# Substitutions in a nanobody against a resuscitation-promoting factor domain

Our target is a resuscitation-promoting factor core lysozyme-like domain-containing protein from Actinomycetota.

Target sequence: MPPGWQPLGGTFACIRQMESSDNYSEPGGGAYQFLDSTWHSLGQPGTASDAPPWVQDAMAVELQQRSGWSQWTTAPLCGR

Starting nanobody, with both chains numbered sequentially: EVQLVESGGGLVQAGGSLRLSCAASGFTVSGKITTWYRQAPGKEREWVAAIARGGNTKYADSVKGRFTISRDNSKNTVYLQMNSLKPEDTAVYYCNVNDRGSSYPDTQYWGQGTQVTVSS

Predicted complex (target, then binder):
């Protein structure tokens, strides 16, 4: 686990709240509610809810950079 | 069969109130995200209120303090209480229910809308 890691803020925090009530262990895709197919396309095995919180955050950033905010229907609610 | 039906729209004087209902059949609203959108003539559709999977609510700035979204799981219905209505609130109101984390747009349900008209 990275030293000093803290959960992402801003838009990502808002998405976590809307998707999972900020619960990295939320069944069906963790804090950001990744589909398994999306999770696997990011090079990750299994399901997102089983990954550590800092991995889920890193993959949310990577997904946003790769594919934009449209990957979450909740993003417009969060200013995007 | 799956349905999402809005009701409760109508004509109301400025300053008045309406309560919209979004009733689901064929699926449950519990544990899903429900968002109310509106679209006025010549404008793009915009979100106004949402209730998250866990019950947290969000509001667009234009409706904060005037609109309240709520969910009644026993009736499988989401409501939008609209108070202190303004002519600018005139629009067709749509509800959208999104099953979390699923492939974006394949798990969204939309109603056909209900007209709200606010006279000055």
């Amino acid at each position: 686990m990275p030293p000093g890691w803290q959960p992402l803020g801003g838009t990502f925090a808002c998405i976590r709240q809307m998707e999972s009530s900020d619960n990295y262990s939320e069944p069906g895709g963790g804090a950001y509610q990744f589909l398994d197919s999306t999770w696997h396309s990011l090079g990750q095995p299994g399901t997102a809810s089983d990954a550590p919180p800092w991995v889920q955050d890193a993959m949310a950033v990577e997904l946003q950079q790769r594919s934009g905010w449209s990957q979450w229907t909740t993003a417009p609610l969060c200013g995007r | 069969e799956v349905q999402l039906v809005e009701s409760g729209g109508g004509l109301v004087q400025a300053g008045g109130s309406l309560r919209l209902s979004c009733a689901a059949s064929g699926f449950t609203v519990s544990g899903k995200i429900t968002t109310w959108y509106r679209q006025a003539p010549g404008k793009e559709r915009e979100w106004v209120a949402a209730i998250a999977r866990g019950g947290n609510t969000k509001y667009a700035d234009s409706v904060k303090g005037r609109f309240t979204i709520s969910r009644d799981n026993s009736k499988n219905t989401v409501y939008l209480q609209m108070n202190s209505l303004k002519p600018e609130d005139t629009a067709v109101y749509y509800c959208n229910v999104n099953d979390r984390g699923s492939s974006y747009p394949d798990t969204q349900y939309w109603g056909q809308g209900t007209q709200v008209t606010v006279s000055s």

Every structure and binding effect here is inferred by computation, not observed experimentally.

## 1. G54A+G101Y

We begin with the starting nanobody as our template, the design to beat. Its G54, in CDR2, grazes target S21, and its G101, in CDR3, brushes target E19 and Q33.

With G54A+G101Y, predicted binding is weaker than the template's. The variant cannot be placed reliably, so we have no new contacts to read. Tyrosine may be too bulky here, but either substitution could be responsible. We keep the template.

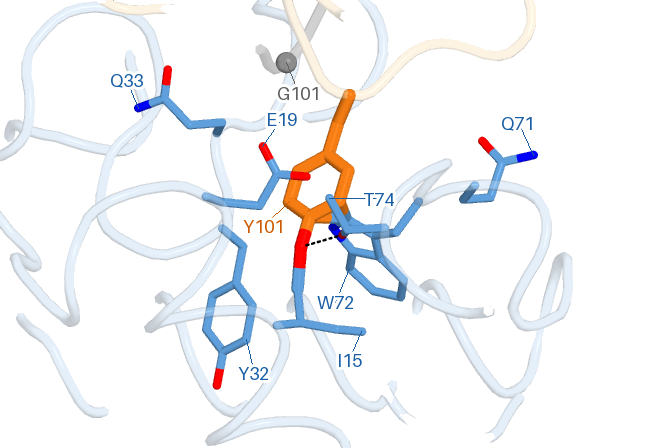
G101Y with target E19, Q33 and W72, showing the old side chain in gray, the new one in orange and target residues in blue. Each close-up shows one of several predicted models, with close polar atoms joined by dashes; the discussion ignores those that don't recur across predictions.

## 2. I33L+G54L

Now we pair a leucine at 54, where glycine only skims target S21, with a substitution in CDR1, where I33 rests against target M18 and E19.

I33L+G54L greatly improves predicted affinity, and this design becomes the template. The nanobody shifts: L33 now lightly touches target T73, T74 and L77, while L54 lies against target S20 and E26. Binder N56 and R100 gain hydrogen bonds to the backbone of target Q17 and Q33, respectively. Binder W47 loses its bond to target P76, and R100 loses its hold on target G28. L54 plausibly covers surface that glycine leaves bare, though we cannot divide the credit between the leucines.

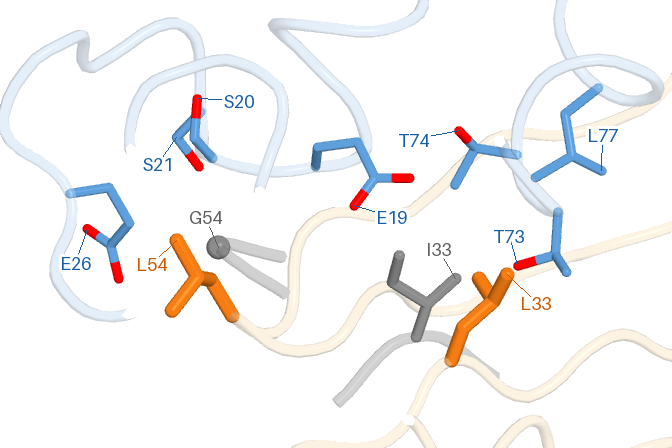
I33L+G54L with target S20, E26, T73, T74 and L77.

## 3. L33M

Let's stay with binder L33 and its light contact with target T73, T74 and L77, and swap in methionine.

For L33M, the modelled interface binds worse. M33 presses against both threonines, but binder R53 loses its hydrogen bond to the backbone of target E19. Perhaps the longer, more flexible side chain nudges the nanobody out of register. Leucine stays.

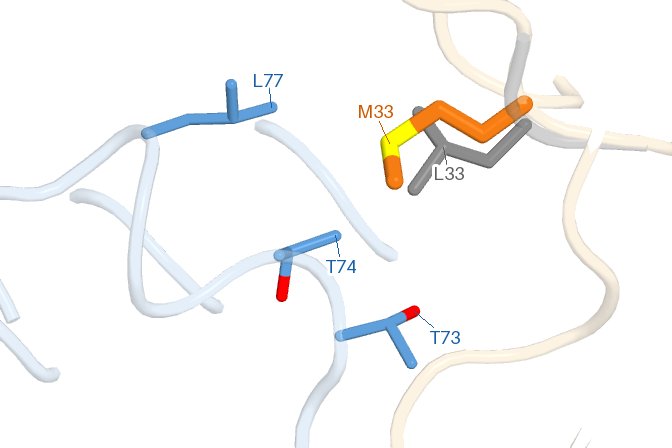
L33M with target T73, T74 and L77.

## 4. R53N+N56Y

Turn to CDR2. Binder R53 forms a salt bridge with target E26 and hydrogen bonds with target Q33 and the E19 backbone. Binder N56 bonds to the backbone of target Q17.

The R53N+N56Y variant is predicted to bind more weakly than the template. N53 only brushes target M18, E19 and Q33, while Y56 leans on target Q17 and M18. Binder N98 and R100 also lose their bonds to target T73 and Q33. The ring's added contact apparently cannot repay the lost polar interactions, and we keep neither substitution.

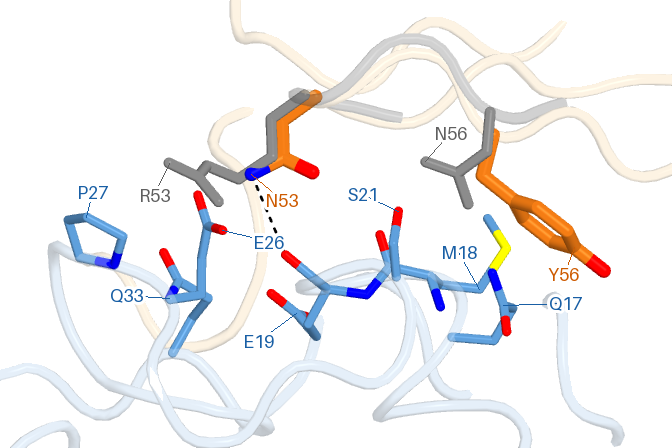
R53N+N56Y with target Q17, M18, E19, E26 and Q33.

## 5. L54F+N56T

In the same loop, binder L54 lies against target S20 and E26, close to N56 and its bond to the target Q17 backbone.

L54F+N56T sharply weakens predicted affinity. F54 keeps leucine's partners, but T56 merely grazes target Q17, M18 and S21, and binder R53 loses its bond to target E19. Threonine may be too short to replace asparagine, or the ring may displace the loop. The template stands.

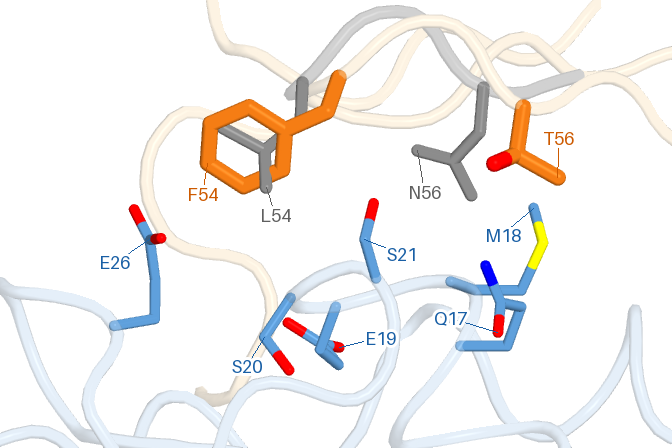
L54F+N56T with target Q17, M18, S20 and E26.

## 6. A50F+R100M

Binder A50 sits against target L77. Over in CDR3, R100 bonds to the backbone of target Q33 and lies along target L35.

For A50F+R100M, predicted binding is far worse, and no dependable binding arrangement emerges. Phenylalanine could crowd a spot that fits alanine, and methionine cannot donate arginine's hydrogen bonds. Either might be enough, and we drop both.

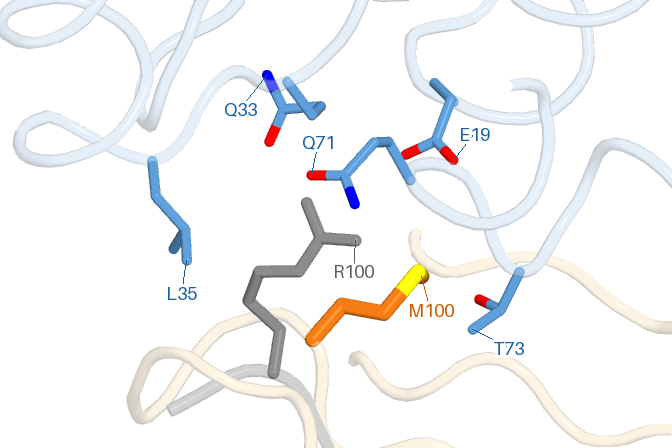
R100M overlaid on the template's pose, with target E19, Q33 and L35.

## 7. R53L+R100K

Here we replace both of those binder arginines. R53 engages target E19, E26 and Q33, and R100 engages target Q33 and L35.

This variant's computed binding is much weaker than the template's. L53 just reaches target Q33, and K100 only skims target G28, Q33 and L35. Binder W47 regains its bond to target P76, but N98 loses its bond to target T73. Leucine cannot form the salt bridge, and lysine, though positive, lacks arginine's spread of hydrogen-bond donors. Both losses plausibly count, so the arginines stay.

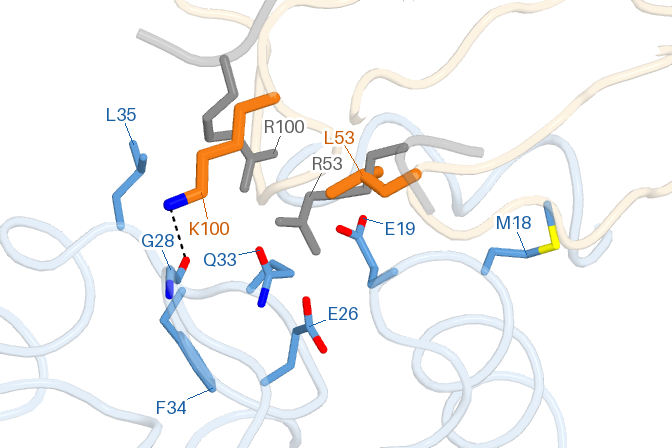
R53L+R100K with target E19, E26, G28, Q33 and L35.

## 8. Y104F

Further along CDR3, binder Y104 makes glancing contact with target L35 and Q71. Phenylalanine removes just its hydroxyl.

Y104F improves predicted affinity and gives us a new template. F104 settles against target Q71. With a single substitution, we know where the credit belongs. The likely reason is that the ring can sit closer without a hydroxyl that needs water or a bonding partner.

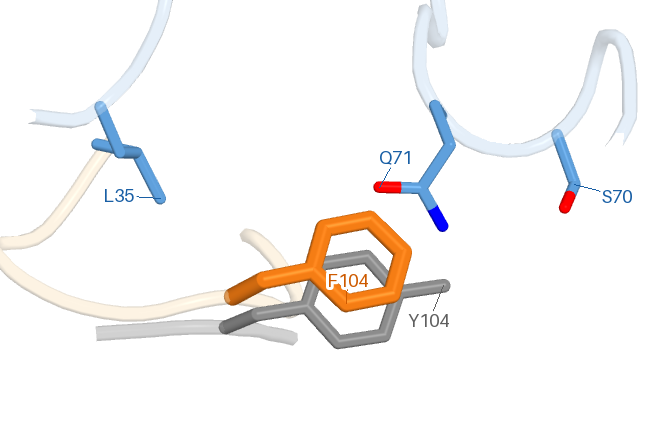
Y104F with target L35, S70 and Q71.

## 9. T35A+S102F

Next come two lightly engaged binder residues: T35 in CDR1 grazes target L77, and S102 in CDR3 brushes target L35 and S37.

For T35A+S102F, the interface is expected to bind far worse. There is no trustworthy placement, so contacts cannot explain the result. The ring may not fit at 102, or T35 may help support the binding loops. We keep the template.

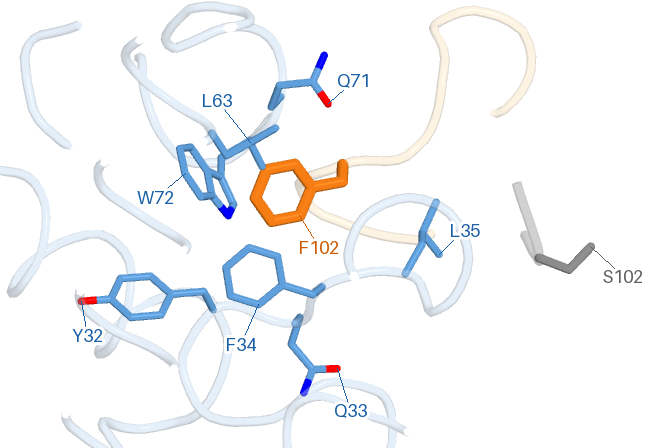
S102F overlaid on the template's pose, with target Q33, F34, L35 and W72.

## 10. N98V+D106P

Both of these CDR3 residues face target T73. Binder N98 rests against it and hydrogen-bonds to it, while D106 makes only slight contact.

The N98V+D106P variant is predicted to bind more strongly than the template, and takes its place. V98 keeps the close contact without the hydrogen bond, and P106 remains peripheral. So that bond appears dispensable. Valine may suit the threonine's methyl group, and proline may stiffen the loop, but we cannot separate their contributions.

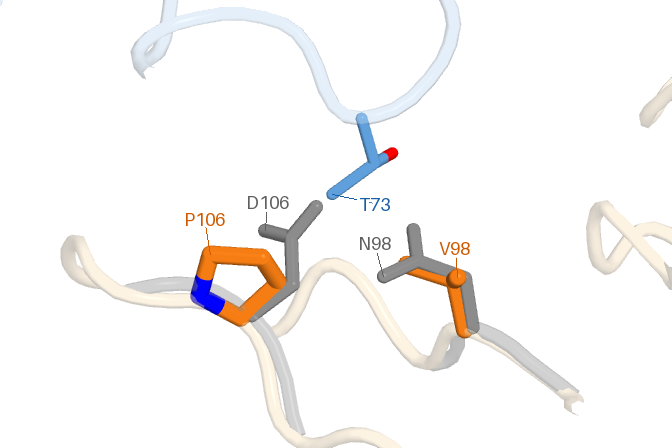
N98V+D106P with target T73.

## 11. G101T

We return to binder G101, which in this template just brushes target L35.

G101T leaves predicted affinity about where it is. T101 touches L35 just as lightly, and binder F104 adds contact with target S70. A modest side chain seems to be tolerated here without offering much, so we retain glycine.

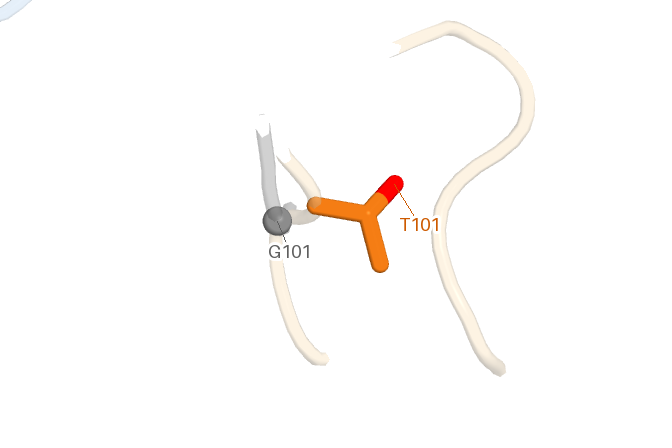
G101T, with no target residue near enough to be drawn.

## 12. D99A+G101T

Now we combine that substitution at G101, beside target L35, with one at binder D99, which has no lasting contact with the target.

For D99A+G101T, the modelled interface binds essentially no differently. A99 stays out of contact, and T101 still grazes L35. Binder R100 gains a hydrogen bond to the backbone of target F34, and the backbone of binder S102 bonds to target S37. Notice that extra modelled bonds need not bring a net gain. The template is unchanged.

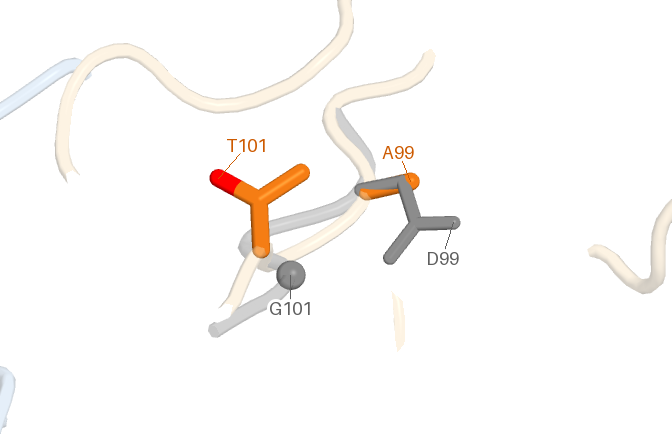
D99A+G101T, with no target residue within drawing range.

## 13. L33Y+K58L

By now, binder L33 nestles against target T73, T74 and L77. Binder K58, in CDR2, lies across target C14, M18 and L77.

With L33Y+K58L, predicted binding is far weaker than the template's, and the complex cannot be modelled with confidence. Tyrosine may overfill a site where even methionine is unfavorable, and leucine may lack lysine's reach. Neither substitution is isolated, and neither goes forward.

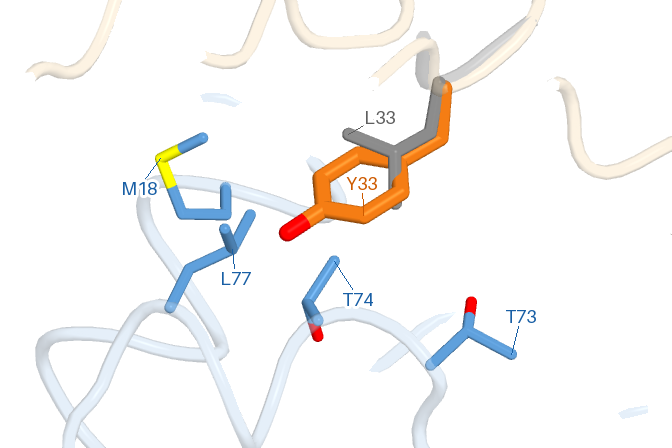
L33Y overlaid on the template's pose, with target M18, T73, T74 and L77.

## 14. T57I+D99A

Consider binder T57 in CDR2 together with D99 in CDR3. Neither makes sustained contact with the target.

T57I+D99A leaves expected affinity roughly as it is. Both new side chains stay off the interface, which probably explains the result, although binder N56 picks up a hydrogen bond to target Q17. We stay with the template.

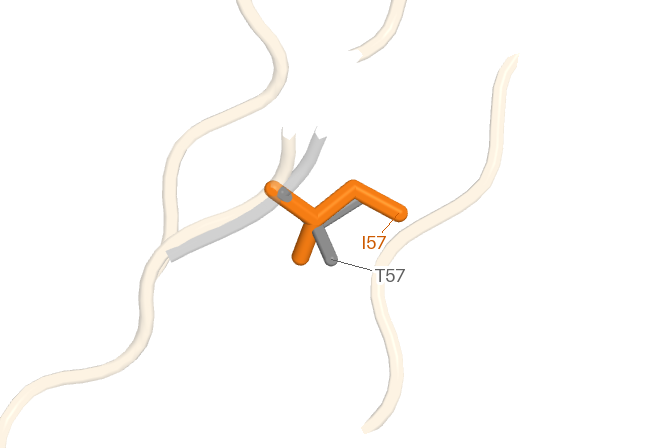
T57I, with no target residue close enough to show.

## 15. R100S+S102V

In the current template, binder R100 bonds to the backbone of target G28 and Q33 and to the Q33 side chain, while lying along target L35. Binder S102 skims target L35 and S37.

For R100S+S102V, computed binding is far worse. S100 only grazes target E19 and T73. V102 tucks against target F34, T38, L63 and W72, and the binder backbone at 102 and 103 bonds to the target backbone at Q33 and Q71. Binder F104, however, loses its close contact with Q71. This new arrangement looks substantial, yet apparently cannot replace what R100 and F104 provide. We discard it.

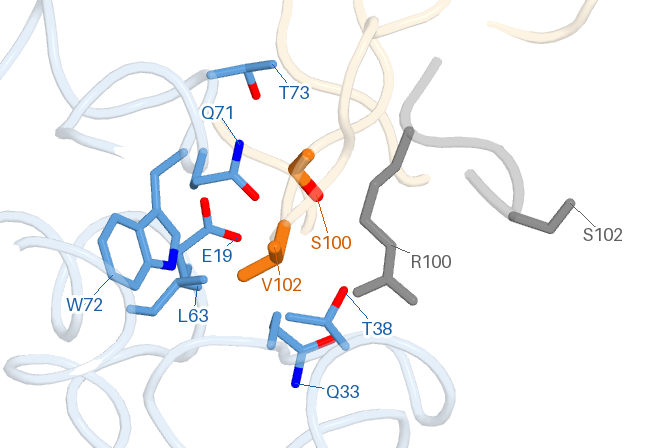
R100S+S102V with the template laid onto the new pose, showing target E19, Q33, T38, L63 and W72.

## 16. T57I

Here we take binder T57 by itself, a residue with no consistent target partner.

The T57I variant's predicted binding is on par with the template's. Isoleucine finds no partner either, so the target probably senses little of the change. Threonine stays.

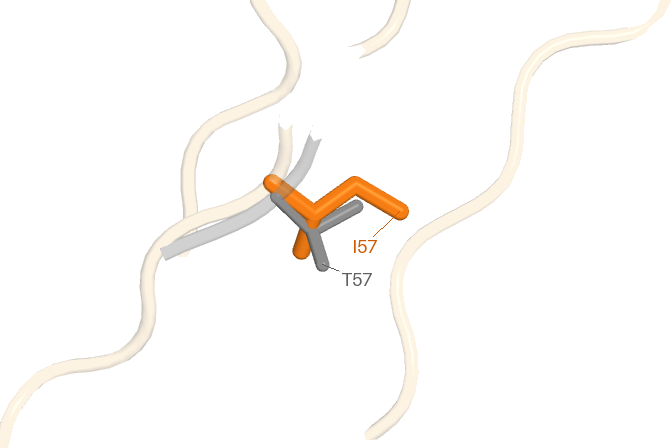
T57I alone, with no target residue near enough to appear.

## What this target wants

Our best design is the tenth, carrying I33L+G54L+N98V+Y104F+D106P. It is predicted to bind far better than the starting nanobody, and its interface is modelled with confidence.

Its sequence: EVQLVESGGGLVQAGGSLRLSCAASGFTVSGKLTTWYRQAPGKEREWVAAIARLGNTKYADSVKGRFTISRDNSKNTVYLQMNSLKPEDTAVYYCNVVDRGSSFPPTQYWGQGTQVTVSS

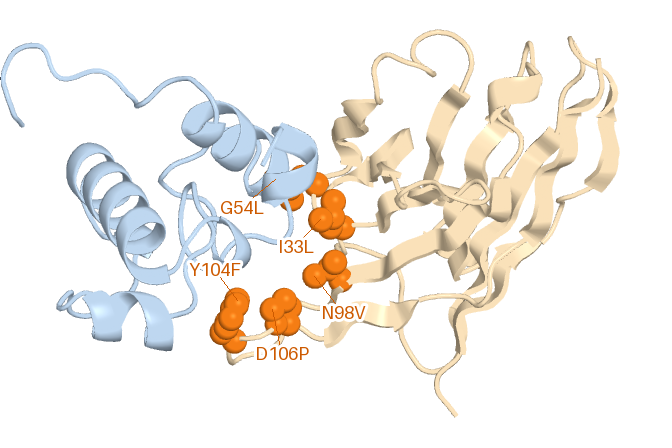
The whole final complex, with the target pale blue, the binder pale orange and side chains that differ from the start as orange spheres.

The predictions favor arginine at binder positions 53 and 100. R53 pairs with target E26 and bonds to E19 and Q33, while R100 engages target G28, Q33 and L35. Every design replacing either fares worse, though always with a second substitution present. The same caveat applies to binder N56, which bonds to the target Q17 backbone.

Around these polar anchors, the predictions favor well-fitted nonpolar contacts. Binder L33 meets target T73, T74 and L77, L54 covers target S20 and E26, V98 meets target T73, and F104, without a hydroxyl, rests on target Q71. P106 accompanies V98, with its own contribution unknown. On the target's hydrophobic patch, binder W47 and A50 contact L77, A52 contacts M18, and K58 spans C14, M18 and L77. W47 also bonds to the target P76 backbone again.

What should we avoid? The predictions disfavor methionine at binder 33, and every pair that introduces an aromatic ring at 33, 50, 54, 56, 101 or 102, although the ring is never tested alone. T57I, D99A and G101T offer little either way. The modelled gains come from refining the fit while keeping the polar anchors in place.